# Design notebook: a minibinder against MraZ

The target is the transcriptional regulator MraZ from an unclassified deltaproteobacterium.

Target sequence: MPSGRVPKSTGASVRGGENRELGSFMFRGTFEHTLDAKGRISVPRKYREELTEGSEQEVMLTRGLHRCLVLYPMARWAEFEERILTRSQFDLQVIRAKRIFVAGATECPLDGQGRILCPPSMRQYAKLDKDVVWVGQLDTIELWSAEEWERVREAALESSDAEMTFDDTFSAALAQLGL

Starting design, a 65-residue minibinder: DDDDLDRDEFLDLAEFLFDLFFEENPRARKAKKAVFDFFKSYGGSPDRAYYAMRRFMVALKLALR

Structure prediction before any mutation:
Amino acid sequence: MPSGRVPKSTGASVRGGENRELGSFMFRGTFEHTLDAKGRISVPRKYREELTEGSEQEVMLTRGLHRCLVLYPMARWAEFEERILTRSQFDLQVIRAKRIFVAGATECPLDGQGRILCPPSMRQYAKLDKDVVWVGQLDTIELWSAEEWERVREAALESSDAEMTFDDTFSAALAQLGL
Amino acid sequence: DDDDLDRDEFLDLAEFLFDLFFEENPRARKAKKAVFDFFKSYGGSPDRAYYAMRRFMVALKLALR
Repeated sequence: MPSGRVPKSTGASVRGGENRELGSFMFRGTFEHTLDAKGRISVPRKYREELTEGSEQEVMLTRGLHRCLVLYPMARWAEFEERILTRSQFDLQVIRAKRIFVAGATECPLDGQGRILCPPSMRQYAKLDKDVVWVGQLDTIELWSAEEWERVREAALESSDAEMTFDDTFSAALAQLGL
Repeated sequence: DDDDLDRDEFLDLAEFLFDLFFEENPRARKAKKAVFDFFKSYGGSPDRAYYAMRRFMVALKLALR
């Protein structure tokens, strides 16, 4: 039984695993964690499981658009860099994107306990303190100070009129995508 | 260098990133004007614009998969 089943089982597992690895990462949810005195932060178990299935042992850490950090699986970072390189390197937005996202990008290996070391400059940029929040963004992950995350969420809480307008416009945009 | 984006700079860069990742999708191109016209009229602080944009980007990623 062992030899005959191993080849078939191995083949099926490889095929299924290859499809998952070629498809994409799906990081979801919000997780509250803490930064230790050395700047280490545990990556949520669900995200580590996703990274392990993609054979990722490190992430690329960079600045977000607004007061957060973004973690990319290395495969997703390579795609981002490739797309940047297809553009005119004299385009103002390309120059800005490289300055903001690429210049400070830092490879962060996950240690044996599933933690990354966040560089001091990144901690300063995102105002990271003891309490941090991981926020899934499907193909990437955001890292926020808990205080900055709450500020952004509170700023989004508007009168019912503002929320209603956002939902209507959002629904219209989705309808144009065939949803 | 000043890495804090004002609202207009944030929206310009966000539109560039939208094009970078979605320009090859005809449905996303078709919807782009409505999406970014909304964000430009949405108003408020950079914090509000950022939160709204991330909600749209997540929904778009789901819709285009």

Structures and effects alike were computed, not measured: each effect came from comparing how a structure prediction model scored the interfaces.

## 1. A52R/V58N

Both mutations sat on helix 3 of the binder. A52 rested against target F166, and V58 lay against target L138. The mutant was predicted to bind about as well as the starting design, which therefore stayed the working design. R52 kept F166, added a salt bridge to target D167 and hydrogen-bonded to the backbone of target E163. N58 kept L138 and gained a hydrogen bond to target Q137. The new polar contacts may simply have repaid the cost of burying polar groups.

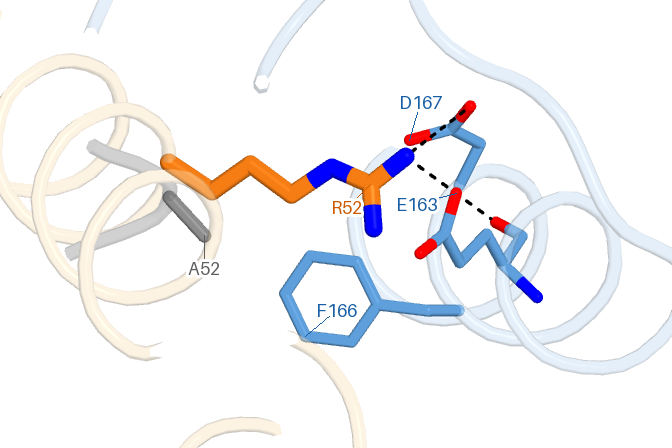
A52R in close-up, with the old side chain gray, the new one orange and target residues E163, F166 and D167 blue. The close-ups each come from a single predicted structure, whose polar contacts are dashed; the text follows the consensus of the predictions, so the two can differ.

## 2. A59K/L60V

These neighbors were also on helix 3. A59 came close to target F170 and L174 but made little contact, while L60 lay against target L177. Together the mutations were predicted to strengthen binding, and both were carried into the working design. K59 now lay along F170 and L174, and V60 still met L177. Elsewhere, binder E9 formed a salt bridge with target R96. The longer carbon chain of lysine probably covered more nonpolar surface than alanine could, though the pair was not separated.

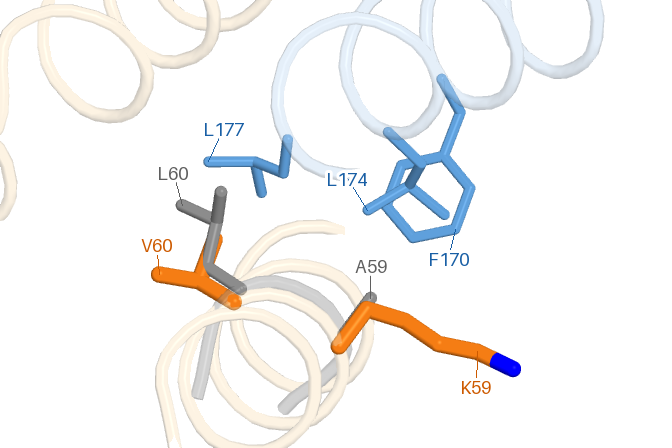
A59K and L60V beside target residues F170, L174 and L177.

## 3. E23N/K61Y

E23, in the loop after helix 1, held a salt bridge with target R87. K61, on helix 3, paired with target D139, touched L138 and hydrogen-bonded to the backbone of Q137. This mutant was predicted to weaken binding, so the working design was unchanged. N23 had no lasting contact with the target. Y61 lay against target M26, L138 and D139 but lost the salt bridge and the hydrogen bond. Losing the negative charge opposite R87 is a plausible contributor; the two mutations cannot be judged apart.

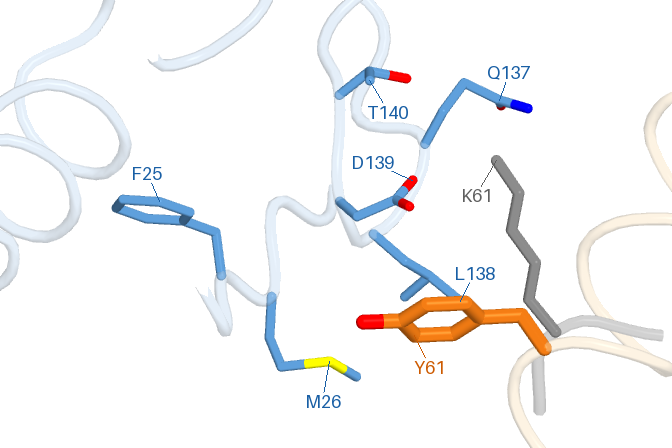
K61Y beside target residues F25, M26, Q137, L138, D139 and T140.

## 4. L20F/A34V

L20, on helix 1, nestled among target F80, R83, I84 and R87, with its backbone hydrogen-bonded to R83. A34, on helix 2, only came near target T169. Predicted binding weakened, and neither mutation was kept. F20 held on to F80, R83, I84 and the backbone hydrogen bond but lost R87, while neighboring F21 lost its contacts with target E79 and R83. V34 gained little. The bulkier ring at position 20 may have crowded a site that leucine already filled, though A34V was changed at the same time.

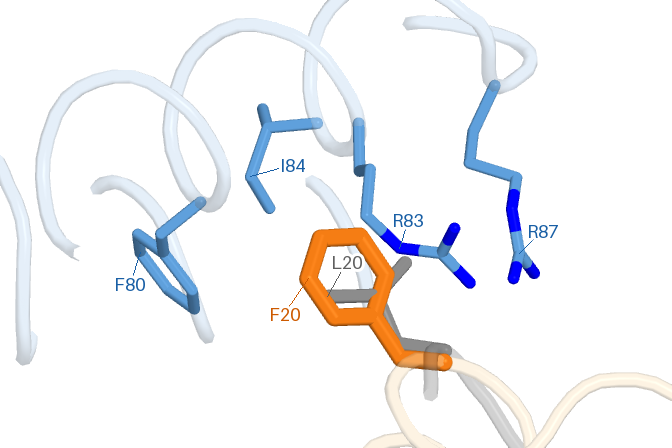
L20F beside target residues F80, R83, I84 and R87.

## 5. P46I/K61M

P46, at the start of helix 3, approached target H66 without settling on it. K61 still had its salt bridge with target D139, its contact with L138 and its hydrogen bond to the backbone of Q137. The mutant was predicted to strengthen binding, and it became the working design with both mutations. I46 now rested on H66, and M61 kept only L138. A flexible, uncharged side chain may suit L138 well enough to offset the lost polar contacts, but the share owed to each mutation is unknown.

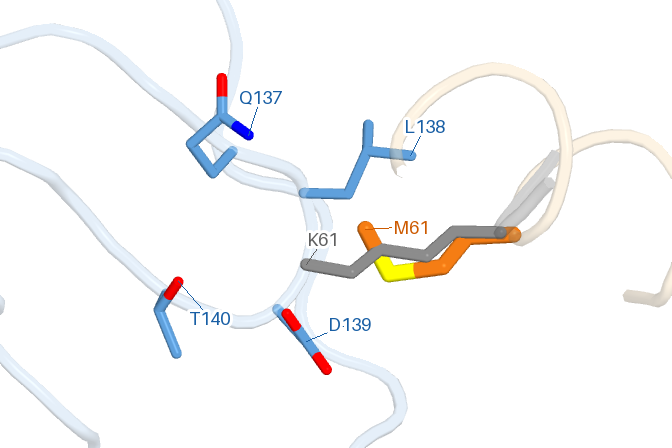
K61M beside target residues Q137, L138, D139 and T140.

## 6. A34I/V58N

A34 again sat near target T169 with little contact, and V58 lay against target L138. No real change in binding was predicted, so the working design stood. I34 reached target A172, A173 and Q176, and N58 again kept L138 while hydrogen-bonding to Q137. Binder F16 lost its contact with target I84. The added nonpolar contact around position 34 may have been too peripheral to count for much.

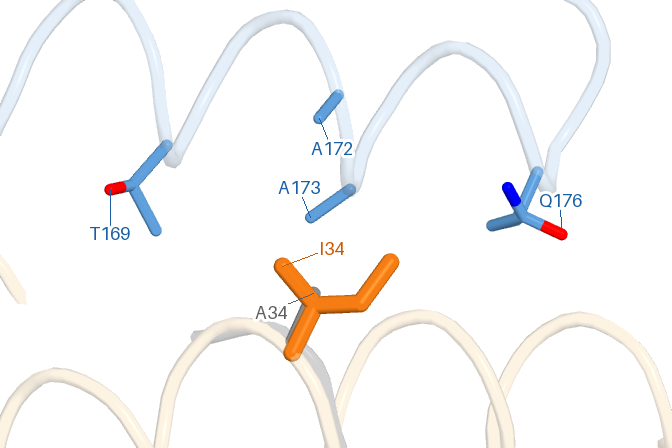
A34I beside target residues T169, A172, A173 and Q176.

## 7. F16L/R54T

F16, on helix 1, lay against target I84, Q93 and V94. R54, on helix 3, formed a salt bridge with target E142, hydrogen-bonded to Q137 and covered part of W149. Binding was predicted to weaken greatly, and the mutant was dropped. L16 kept Q93 and V94 but not I84. T54 lost all of the arginine's contacts and touched only the target's own P2. Threonine is short and uncharged, so the missing partner for E142 is a likely contributor, although F16L was not tested alone.

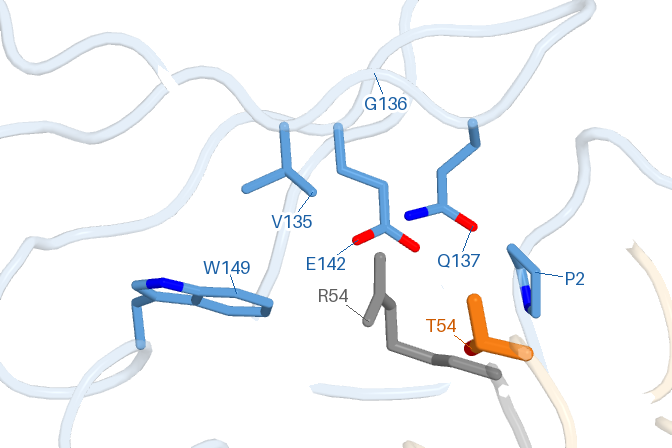
R54T beside target residues P2, V135, G136, Q137, E142 and W149.

## 8. R27K/V58N

R27, on helix 2, lay over target L177 and hydrogen-bonded to its backbone; V58 sat on target L138. The prediction showed binding essentially unchanged, and the working design was kept. K27 still covered L177 but lost the hydrogen bond, while N58 gained one to target Q137. One hydrogen bond may have paid for the other.

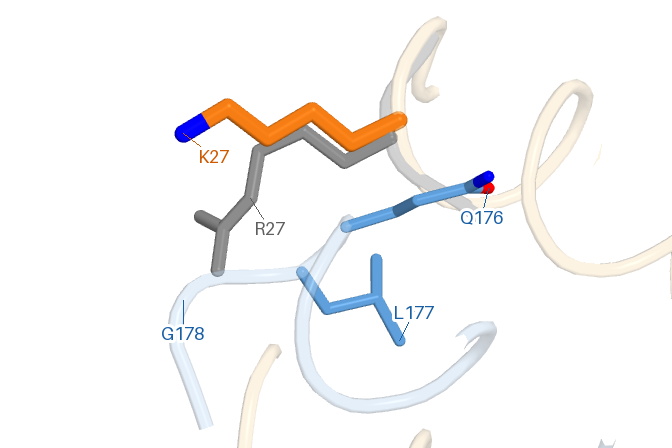
R27K beside target residues Q176, L177 and G178.

## 9. F16Y/Y51L

F16 touched target I84, Q93 and V94. Y51, on helix 3, lay against target V152, R153 and A156. Again there was no meaningful predicted change, and neither mutation was adopted. Y16 kept Q93 and V94, and L51 kept V152 and A156. Both replacements remained large and largely nonpolar, which may be why these sites tolerated them.

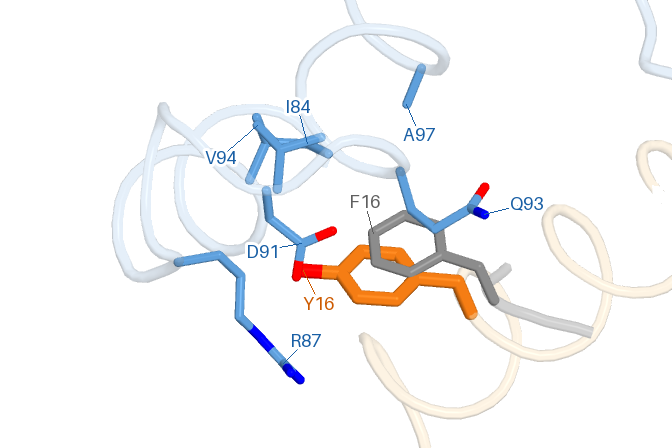
F16Y beside target residues I84, R87, D91, Q93, V94 and A97.

## 10. D2P/M57R

D2, in the leading loop, and M57, on helix 3, had no lasting contact with the target. The mutant was predicted to strengthen binding, and both mutations entered the working design. P2 of the binder now lay against target I100 and Y125. R57 formed a salt bridge with target D139, despite sitting near the like charge of R76. Some contacts of binder L5 and L13 were lost. Nonpolar proline suits I100 and Y125, and arginine suits acidic D139, but the gain cannot be divided between them.

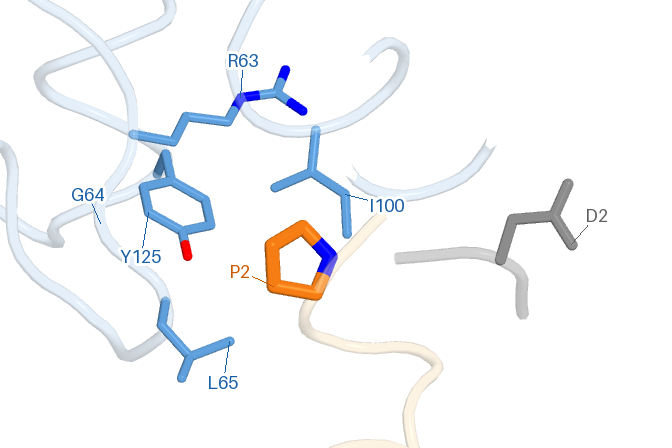
D2P beside target residues R63, G64, L65, I100 and Y125, with the old binder laid onto the new pose.

## 11. F38E/A52R

F38, on helix 2, rested on target T169, and A52 on target F166. Predicted binding held level, leaving the working design in place. E38 shifted to F166, while R52 kept F166 and formed a salt bridge with target E163. That new charge pair may have compensated for the lost aromatic ring.

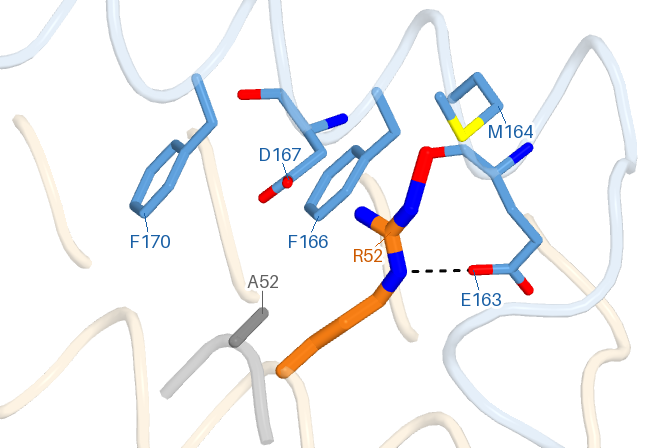
A52R beside target residues E163, M164, F166, D167 and F170.

## 12. E9Q/A31V

E9, on helix 1, lay along target R96 and formed a salt bridge with it. A31, on helix 2, touched target L177. This combination was predicted to weaken binding and was set aside. Q9 still touched R96 but without the salt bridge; V31 kept L177 and added A173. Glutamine has no charge to offer R96, which may explain the loss, since valine cost no contact at its own site.

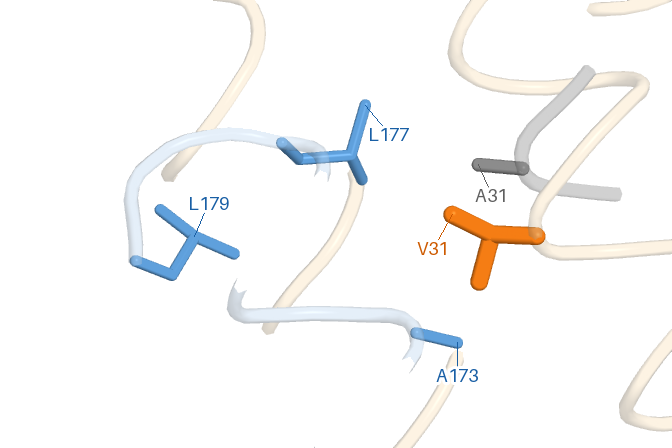
A31V beside target residues A173, L177 and L179.

## 13. A52R/V58N

The first pair returned, now on the updated working design, where A52 still met target F166 and V58 still met L138. Once more, binding was predicted to stay about the same, and nothing was carried forward. R52 formed a salt bridge with target E163 and kept F166; N58 kept L138 and hydrogen-bonded to Q137. As before, the polar gains may only have balanced their cost.

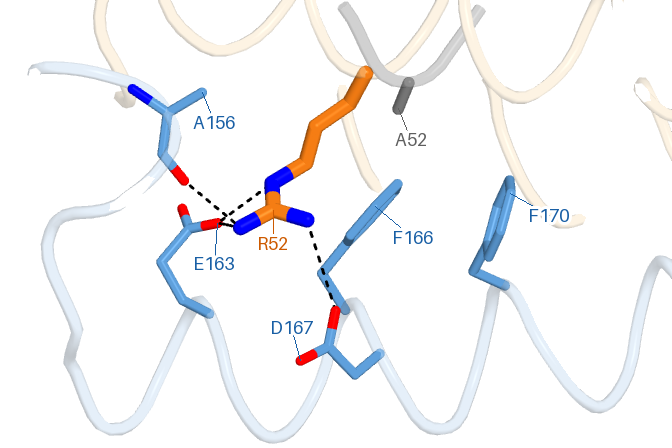
A52R beside target residues A156, E163, F166, D167 and F170.

## 14. G44L/V58N

G44, in the loop before helix 3, had no lasting target contact, and V58 lay on target L138. The mutant was predicted to be neither stronger nor weaker to any clear degree, so the working design remained. L44 only came near target A162. N58 repeated its hydrogen bond to Q137. With so little within reach, leucine at position 44 probably had nothing to bury itself against.

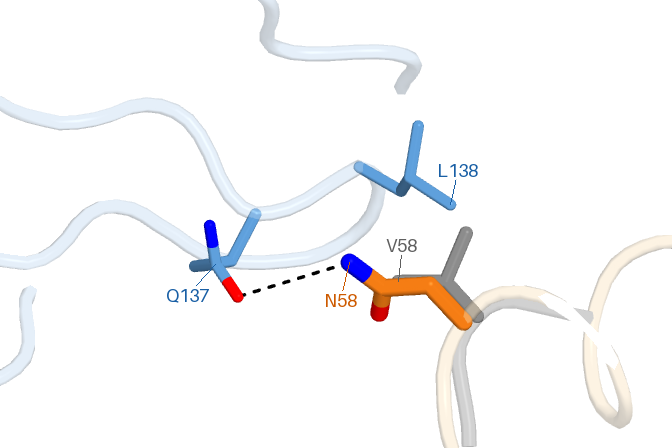
V58N beside target residues Q137 and L138.

## 15. F10H/I46L

F10, on helix 1, rested on target L65, and I46 on target H66. Predicted binding was about the same, and the working design did not change. H10 hardly met L65, and L46 lost H66. Binder Y50 also gave up its hydrogen bond to target E142. These losses do not explain the unchanged prediction.

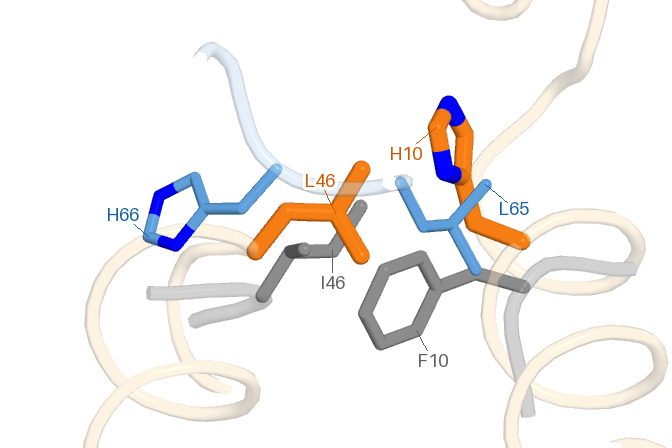
F10H and I46L beside target residues L65 and H66.

## 16. D1Y/D47W

D1, at the start of the binder, lay near target R99. D47, on helix 3, formed a salt bridge with target R151, hydrogen-bonded to H66 and touched V152. A large weakening was predicted, and the mutant was rejected. W47 kept only H66, Y1 merely approached target Y125, and the whole binder shifted in its pose. Tryptophan is bulky and cannot pair with R151, a likely part of the problem, though D1Y was changed too.

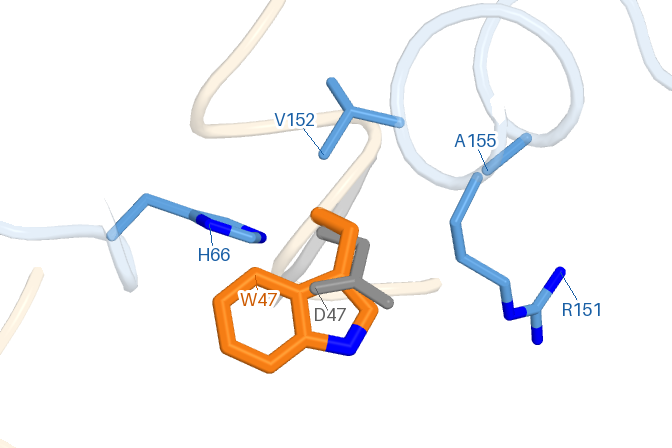
D47W beside target residues H66, R151, V152 and A155.

## The best design

The best design overall was the mutant from entry 10, carrying D2P, P46I, M57R, A59K, L60V and K61M. It was predicted to bind far better than the starting design.

Best design: DPDDLDRDEFLDLAEFLFDLFFEENPRARKAKKAVFDFFKSYGGSIDRAYYAMRRFRVKVMLALR

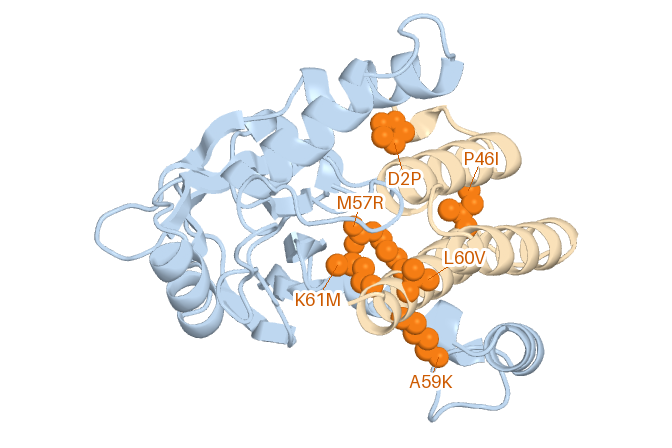
The whole complex, with the target pale blue, the binder pale orange and the side chains that differ from the start shown as orange spheres.

## What this target wants from a binder

The predictions favor a nonpolar helix 1 face, with L13, L17, L20 and F21 against target L65, F80 and F101. Leucine looks safer than phenylalanine at position 20. Position 16 accepted tyrosine; leucine there appeared only in a much weaker pair.

Around that face, the target's basic residues call for acids: E9 for R96, E23 for R87 and D47 for R151. Every mutant that removed one of these was predicted to be weaker, though always alongside a second mutation. On helix 3 the charges reverse, with R54 facing E142 and R57 facing D139.

Position 61 seems to prefer flexible, nonpolar methionine near L138, and position 59 a long chain over F170 and L174. Positions 52 and 58 accepted polar replacements without predicted gain, so a new hydrogen bond or salt bridge there is not enough by itself. What to avoid is neutralizing a paired charge, or forcing a bulky ring into a site that is already filled.